Side-chain replacements in a minibinder against an oyster lectin

The target is hepatic lectin isoform X1 from the Pacific oyster, Crassostrea gigas. Its sequence, possibly one domain of the protein, is: MITIVLVLTALTTLASTDRAVSVKANQRAPASVNAQRRAHCDRGWVFYEKRCYSFSTSKELYANAVAYCTEKGSSLVEFEGPSDESWVWLQSRVRGFEVLWIGIVYSNINGTTEYVGLSTGKKAKYQNWDGEQKQNGSPAMCPALTNRITWMNYSCMHKKHYVCEKPA

The starting design is a helical minibinder of 65 residues: MTKDEFEKLAEKAKKEVEELAKKKGGEEAKWALDVFEILAKTYSKNPELGPVFMALIEILMERLQ

The two are predicted to dock like this:
């Protein structure tokens, strides 16, 4: 409710304040060149907190999602904390996505189940596993961010939406 | 690991994927070989991530079995 209300409020405010102006003035591409240049993302990418995000248009196998992100000079999204995670989840819900592959992979360290970042090879500092889902991991199970805004393992052969990220 | 160690690891993994792909055939074989090449190219730029690369290759091999 709170997150959805904030999004709707922002959209409503935007629409109500620009009814007459949006037709002509806003279409001129005002581009605050210097500030926009530092924050600018490639066409089709969304800027947030100094990073650019690309939201998939299709559901893919985990390995495909990883490969597609790397071909775009990016990586499958890895979360640093609740802030970037919640924002990515909200953006995904607006697009009708329910479950997202996330950029960590099973690694057996000294006989202990662990998940490491695809771009770091290290255990993530922020972890948001649903219950004992981490302990139920295996090479054939891939983690995803769910409707509960927690991480659960699914067969890596399922197809799910995904998000790529790269520095702005 | 070193770049040389990664290259040896990747070549060995490539042979395994190719053998499984040959037995599997069809679109899954083509898919696995294409994805393998993309991942190998990506992770060759950062050999320290060799273990991550191998974890992803295991996912490909599971599909081919």
């Amino acid at each position: 409710m709170i997150t959805i209300v904030l999004v709707l409020t922002a959209l409503t405010t935007l629409a109500s304040t620009d009814r007459a102006v949006s037709v002509k003035a806003n279409q001129r591409a005002p581009a605050s060149v210097n500030a926009q240049r530092r924050a600018h993302c490639d066409r089709g990418w969304v800027f947030y907190e100094k990073r650019c995000y690309s939201f998939s248009t299709s559901k893919e196998l985990y390995a495909n999602a990883v490969a597609y992100c790397t071909e775009k000079g990016s990586s499958l999204v890895e979360f640093e904390g609740p802030s970037d995670e919640s924002w990515v989840w909200l953006q995904s819900r607006v697009r009708g996505f329910e479950v997202l592959w996330i950029g960590i992979v099973y690694s057996n360290i000294n006989g202990t189940t662990e998940y490491v970042g695809l771009s770091t090879g290290k255990k993530a500092k922020y972890q948001n596993w649903d219950g004992e889902q981490k302990q139920n991991g295996s090479p054939a199970m891939c983690p995803a961010l769910t409707n509960r805004i927690t991480w659960m393992n699914y067969s890596c052969m399922h197809k799910k939406h995904y998000v790529c990220e790269k520095p702005a | 690991m070193t770049k040389d160690e990664f290259e040896k690891l990747a070549e060995k993994a490539k042979k395994e994927v190719e053998e499984l792909a040959k037995k599997k055939g069809g679109e899954e074989a083509k898919w696995a070989l294409d994805v393998f090449e993309i991942l190998a190219k990506t992770y060759s730029k950062n050999p320290e991530l060799g273990p991550v690369f191998m974890a992803l290759i295991e996912i490909l091999m599971e599909r081919l079995q």

The site on the target includes a helix spanning Tyr62 to Glu71, strand residues such as Val105 and Cys142, and loops carrying Leu61, Leu118, Pro139 and Met157. All structures and changes in binding described here are predictions, not measurements. Each candidate makes one replacement in the parent, the best binder so far, and is compared with it.

The first candidate changes Arg63 to Gln in the binder's third helix, and it ranks far better. Arginine rests against target Met157, whereas glutamine lies against target Leu61 and hydrogen-bonds to target Asn64. A shorter, neutral amide plausibly suits this asparagine partner. The effect also spreads: binder Val35 gains contact with target Asn64 and Ala67, and binder Ile59 with target Cys142, although binder Trp31 loses its hydrogen bond to Asn64. This candidate becomes the parent.

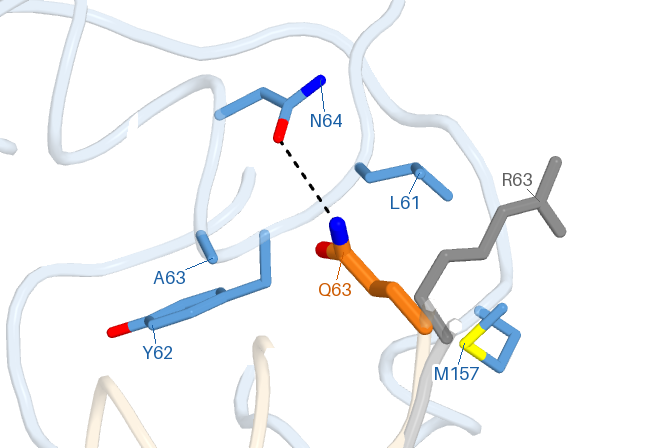
Arg63 to Gln, with the old binder overlaid on the new pose, the old side chain gray, the new one orange, and target Leu61, Tyr62, Ala63, Asn64 and Met157 blue. Here and below, any dashes link polar atoms that lie close in one sampled model; the description keeps to bonds found in a majority of the models.

Changing Glu58 to Asp, in the same helix, leaves predicted affinity about the same. Glutamate touches target Pro139, while the shorter aspartate has no lasting partner, so that contact seems to matter little. Glu58 stays.

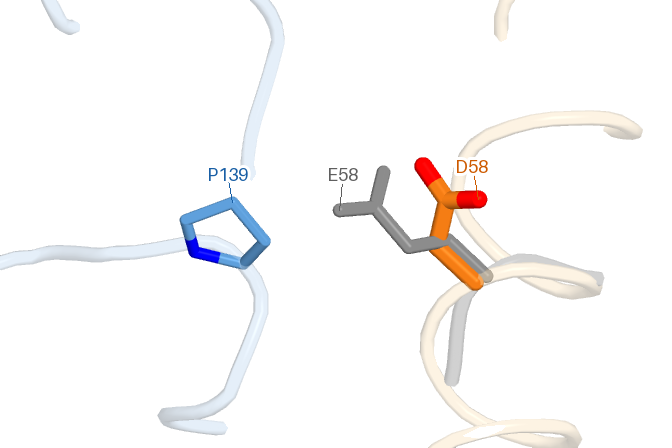
Glu58 to Asp, with target Pro139.

Asn46 to Glu, in a binder loop, ranks level with the parent. Neither side chain holds a contact with the target, which probably explains why the added charge is tolerated. The parent is unchanged.

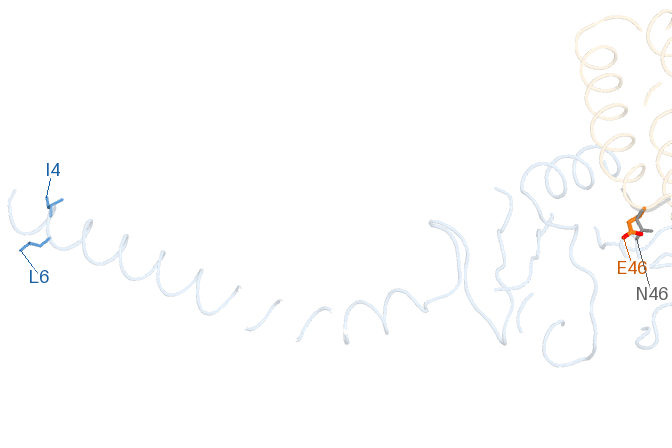
Asn46 to Glu, with target Ile4 and Leu6.

Leu56 to Ser, in the third helix, brings a large predicted loss. Leucine nestles against target Val66 and Leu118, and with serine the model cannot place the binder reliably. A small polar group presumably leaves this hydrophobic patch unfilled. Leucine is kept.

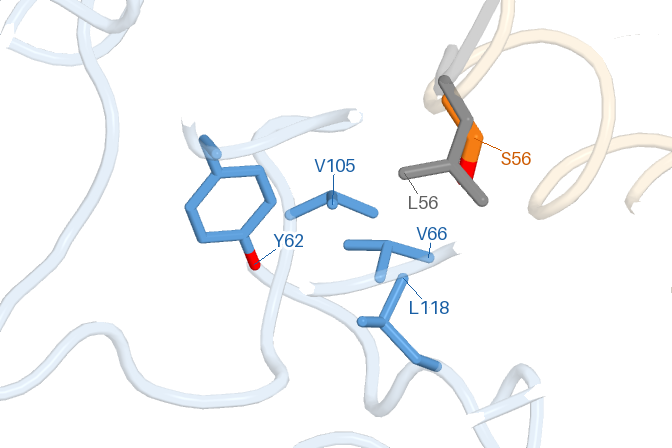
Leu56 to Ser, with target Tyr62, Val66, Val105 and Leu118.

In the second helix, Val35 to Met is expected to reduce affinity. Valine sits against target Ala63, Asn64 and Ala67, while methionine gives up Ala63 and reaches target Tyr68. A compact side chain may fit over the small alanines better than a long, flexible one. Val35 remains.

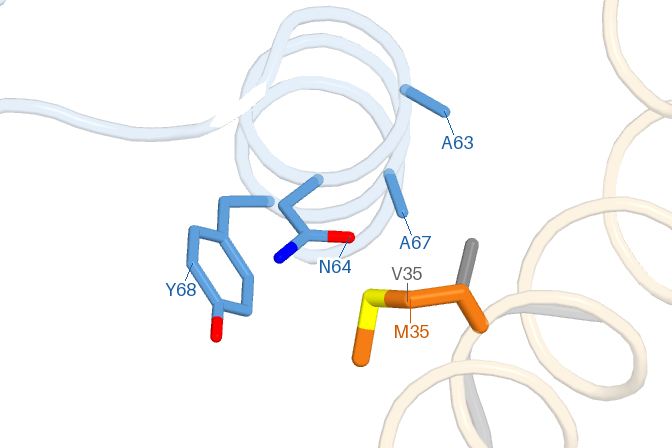
Val35 to Met, with target Ala63, Asn64, Ala67 and Tyr68.

With Tyr43 to Leu, also in the second helix, the design is far less likely to bind, by the model. Tyrosine hydrogen-bonds to the backbone of target Leu118. Leucine has neither the reach nor the hydroxyl and finds no persistent contact, suggesting that tyrosine anchors the binder to this loop. The parent keeps Tyr43.

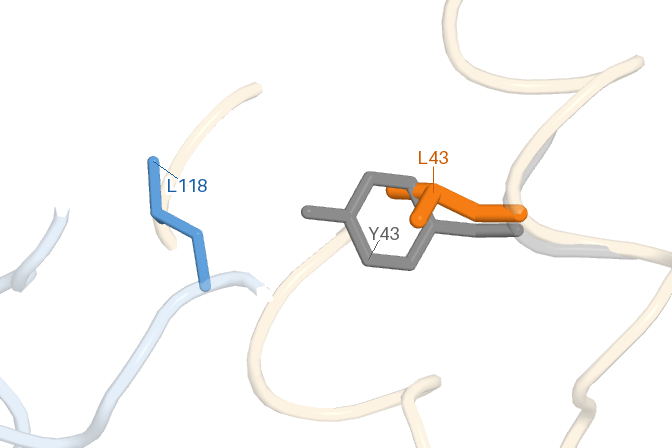
Tyr43 to Leu, with target Leu118.

Glu62 to Asp, in the third helix, makes no appreciable difference to the ranking. Glutamate only grazes target Met157, and aspartate brushes both it and target Ala140, so little appears to be at stake. The replacement is not adopted.

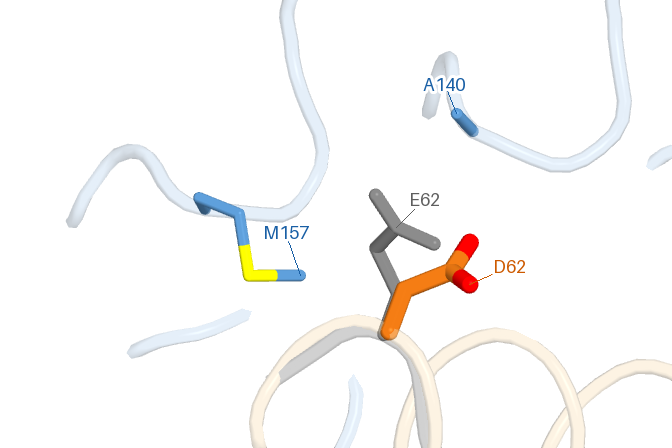
Glu62 to Asp, with target Ala140 and Met157.

Ile38 to Val, in the second helix, is predicted to be neutral. Valine preserves isoleucine's contacts with target Ala67 and Glu71 and adds target Thr70. Either branched hydrophobic residue seems adequate here, and Ile38 stays.

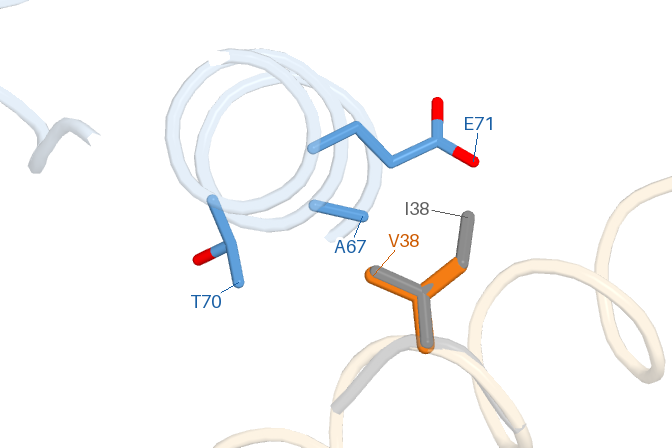
Ile38 to Val, with target Ala67, Thr70 and Glu71.

Leu56 to Ile ranks about the same as the parent. Isoleucine holds on to target Leu118 but trades target Val66 for Ala63. The binder shifts, separating its Val35 from target Ala63 and its Glu58 from target Pro139. Set beside serine, this suggests that hydrophobic bulk matters more than exact shape at position 56. Leucine is retained.

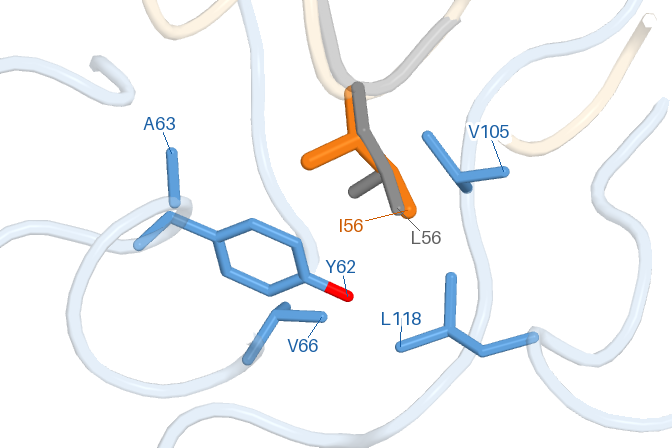
Leu56 to Ile, with target Tyr62, Ala63, Val66, Val105 and Leu118.

Asp34 to Arg, in the second helix, is expected to enhance affinity. Aspartate has no stable partner, whereas arginine forms a salt bridge with target Glu71. Binder Ile38 also picks up target Thr70. The likely benefit is a long, positive side chain that can reach an acid which aspartate could only repel. Arg34 joins Gln63 in the new parent.

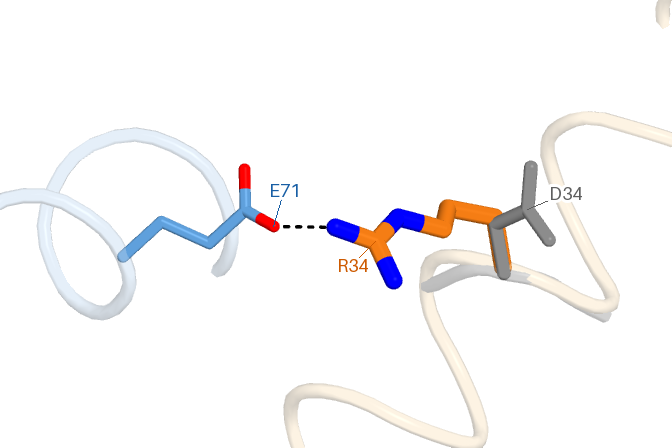
Asp34 to Arg, with target Glu71.

Ile59 to Trp, in the third helix, ranks far worse. Isoleucine fits against target Tyr62, Cys142 and Cys156, while tryptophan yields no trustworthy bound arrangement. Its double ring is probably too large for the space, and Ile59 is kept.

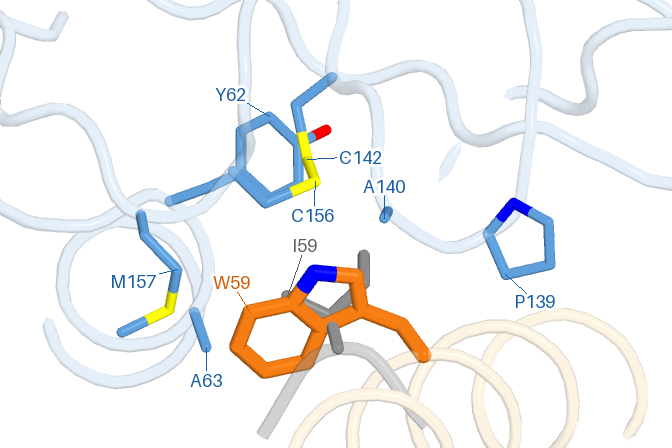
Ile59 to Trp, with target Tyr62, Ala63, Pro139, Ala140, Cys142, Cys156 and Met157.

For Val52 to Met, earlier in that helix, the result is a large predicted loss. Valine touches target Leu118, and methionine extends to target Val116 and Gly121 as well. Elsewhere, binder Thr42 gains a hydrogen bond to target Thr70, but binder Ile38 parts from that threonine and binder Gln63 loses its hydrogen bond to target Asn64. The longer side chain may disturb how the binder sits, despite touching more of the target. Val52 stays.

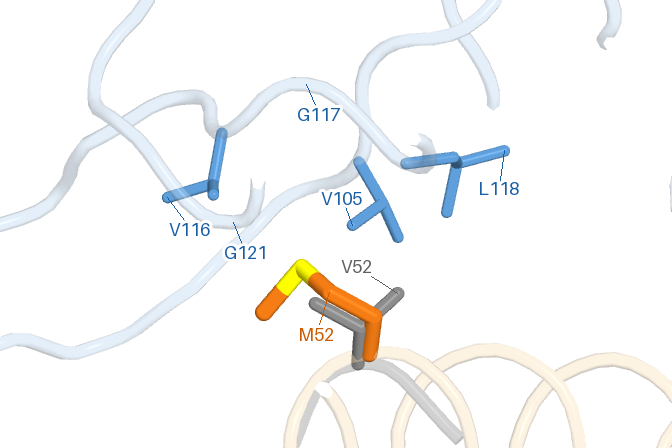
Val52 to Met, with target Val105, Val116, Gly117, Leu118 and Gly121.

Thr42 to Lys, in the second helix, makes binding more likely, by the model. Both residues lie against target Thr70, and binder Leu39 loses its contact with target Ala67, so the contacts do not explain the gain. Lys42 is carried forward with Arg34 and Gln63.

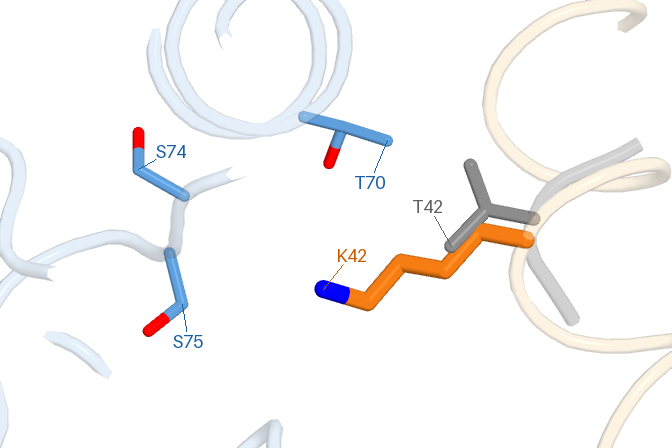
Thr42 to Lys, with target Thr70, Ser74 and Ser75.

On this parent, Glu62 to Asp gives essentially no predicted change. Glutamate now rests against target Met157, while aspartate only skims it and target Ala140. Loosening this contact apparently costs little. The parent stands.

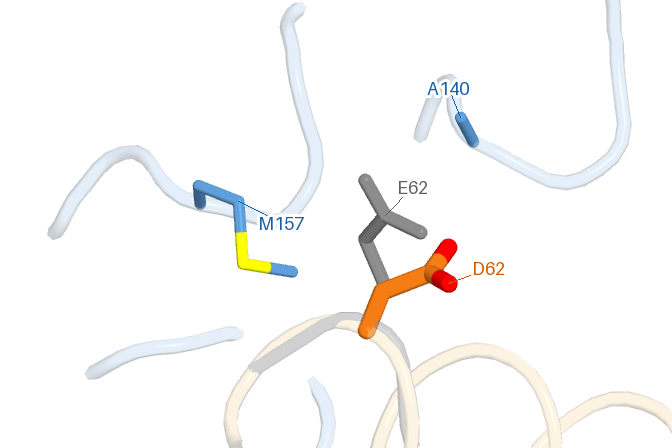
Glu62 to Asp, with target Ala140 and Met157.

Glu62 to Pro also ranks alongside the parent. Proline keeps only a glancing contact with target Met157. It usually disrupts helices, but may be tolerated this close to the end of the chain. Glu62 remains.

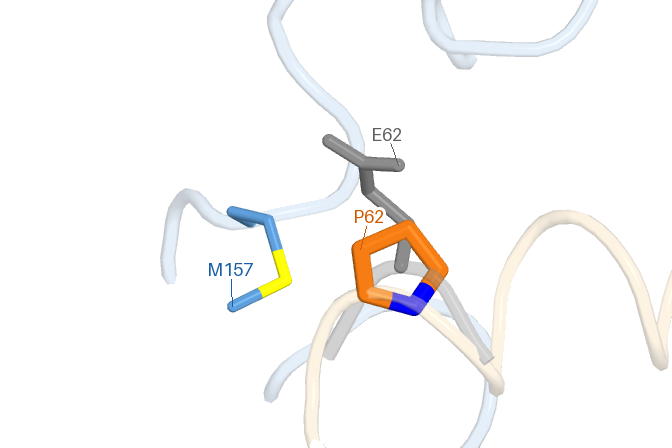
Glu62 to Pro, with target Met157.

Leu60 to Glu, in the third helix, is expected to reduce affinity. Leucine covers target Ala63, whereas glutamate scarcely reaches it or target Asn64. Binder Glu62 also loses its packing against target Met157, and binder Gln63 its hydrogen bond to Asn64. A charge on this nonpolar spot probably unsettles its neighbors. Leu60 is retained.

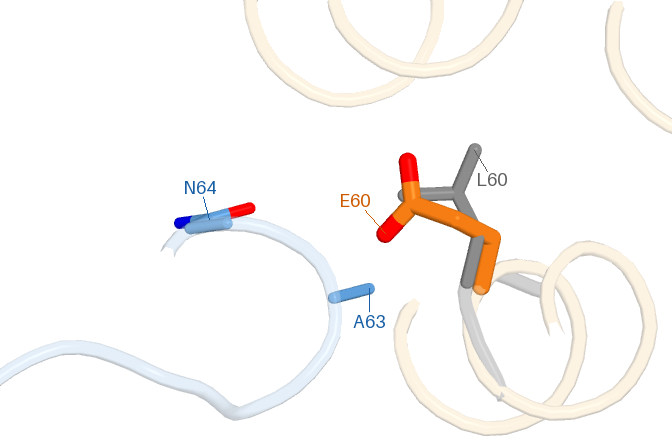
Leu60 to Glu, with target Ala63 and Asn64.

Ile38 to Val, now flanked by binder Arg34 and Lys42, leaves binding about as likely, by the model. Both side chains meet target Ala67, Thr70 and Glu71, and binder Leu39 regains Ala67. Isoleucine's extra carbon seems dispensable, but the parent is not replaced.

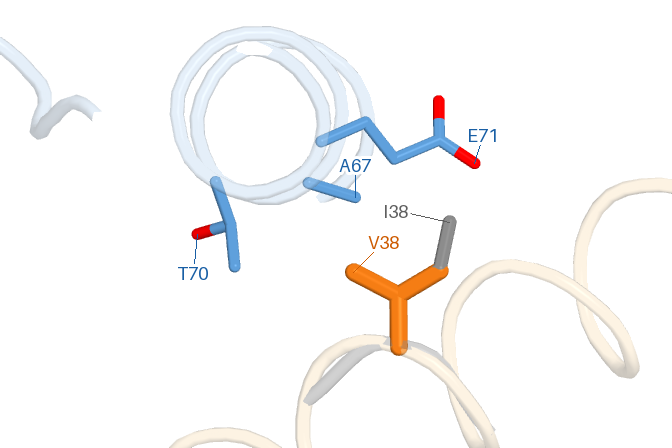
Ile38 to Val, with target Ala67, Thr70 and Glu71.

Val52 to Met, made in the parent carrying Lys42, ranks worse. Methionine again reaches beyond target Leu118 to Val116 and Gly121, and binder Leu39 recovers target Ala67. This time binder Gln63 loses no hydrogen bond, so that loss cannot be the whole explanation for the earlier result. A poor fit of the longer side chain is consistent with both. Valine stays.

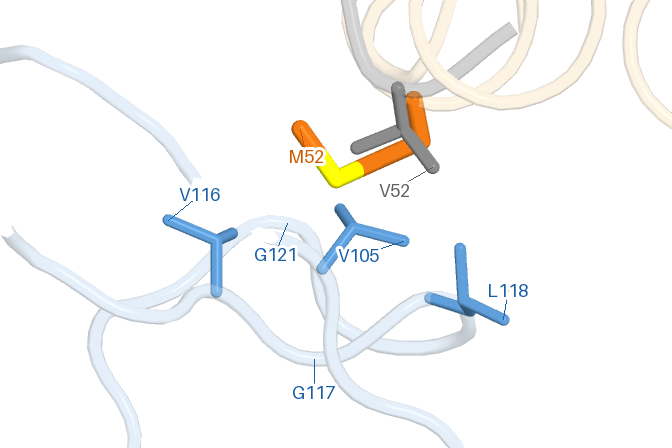
Val52 to Met, with target Val105, Val116, Gly117, Leu118 and Gly121.

The best design overall combines Asp34 to Arg, Thr42 to Lys and Arg63 to Gln. It ranks far better than the start, and its interface is predicted with confidence. Its sequence is: MTKDEFEKLAEKAKKEVEELAKKKGGEEAKWALRVFEILAKKYSKNPELGPVFMALIEILMEQLQ

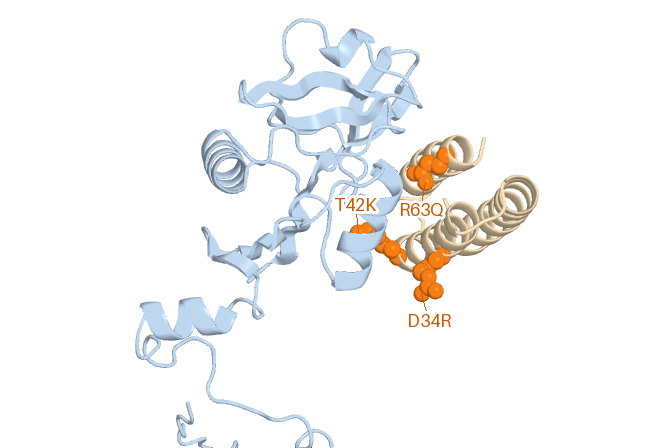
The whole final complex, with the target pale blue, the binder pale orange and the side chains that differ from the start as orange spheres.

Against this target, the predictions favor a binder with a closely fitted hydrophobic center: compact valines at 35 and 52, leucine or isoleucine at 56, isoleucine at 59, leucine at 60, and isoleucine or valine at 38. Around it they favor specific polar partners, with Tyr43 bonding to the backbone of target Leu118, Gln63 to target Asn64, and Arg34 pairing with target Glu71. Lysine is preferred to threonine at 42, for reasons that remain unclear, while binder positions 46, 58 and 62 tolerate the replacements tried.

The changes to avoid, by the model, are lengthening either valine to methionine, putting tryptophan at 59, exchanging leucine for a small polar residue at 56 or an acid at 60, and giving up the tyrosine at 43.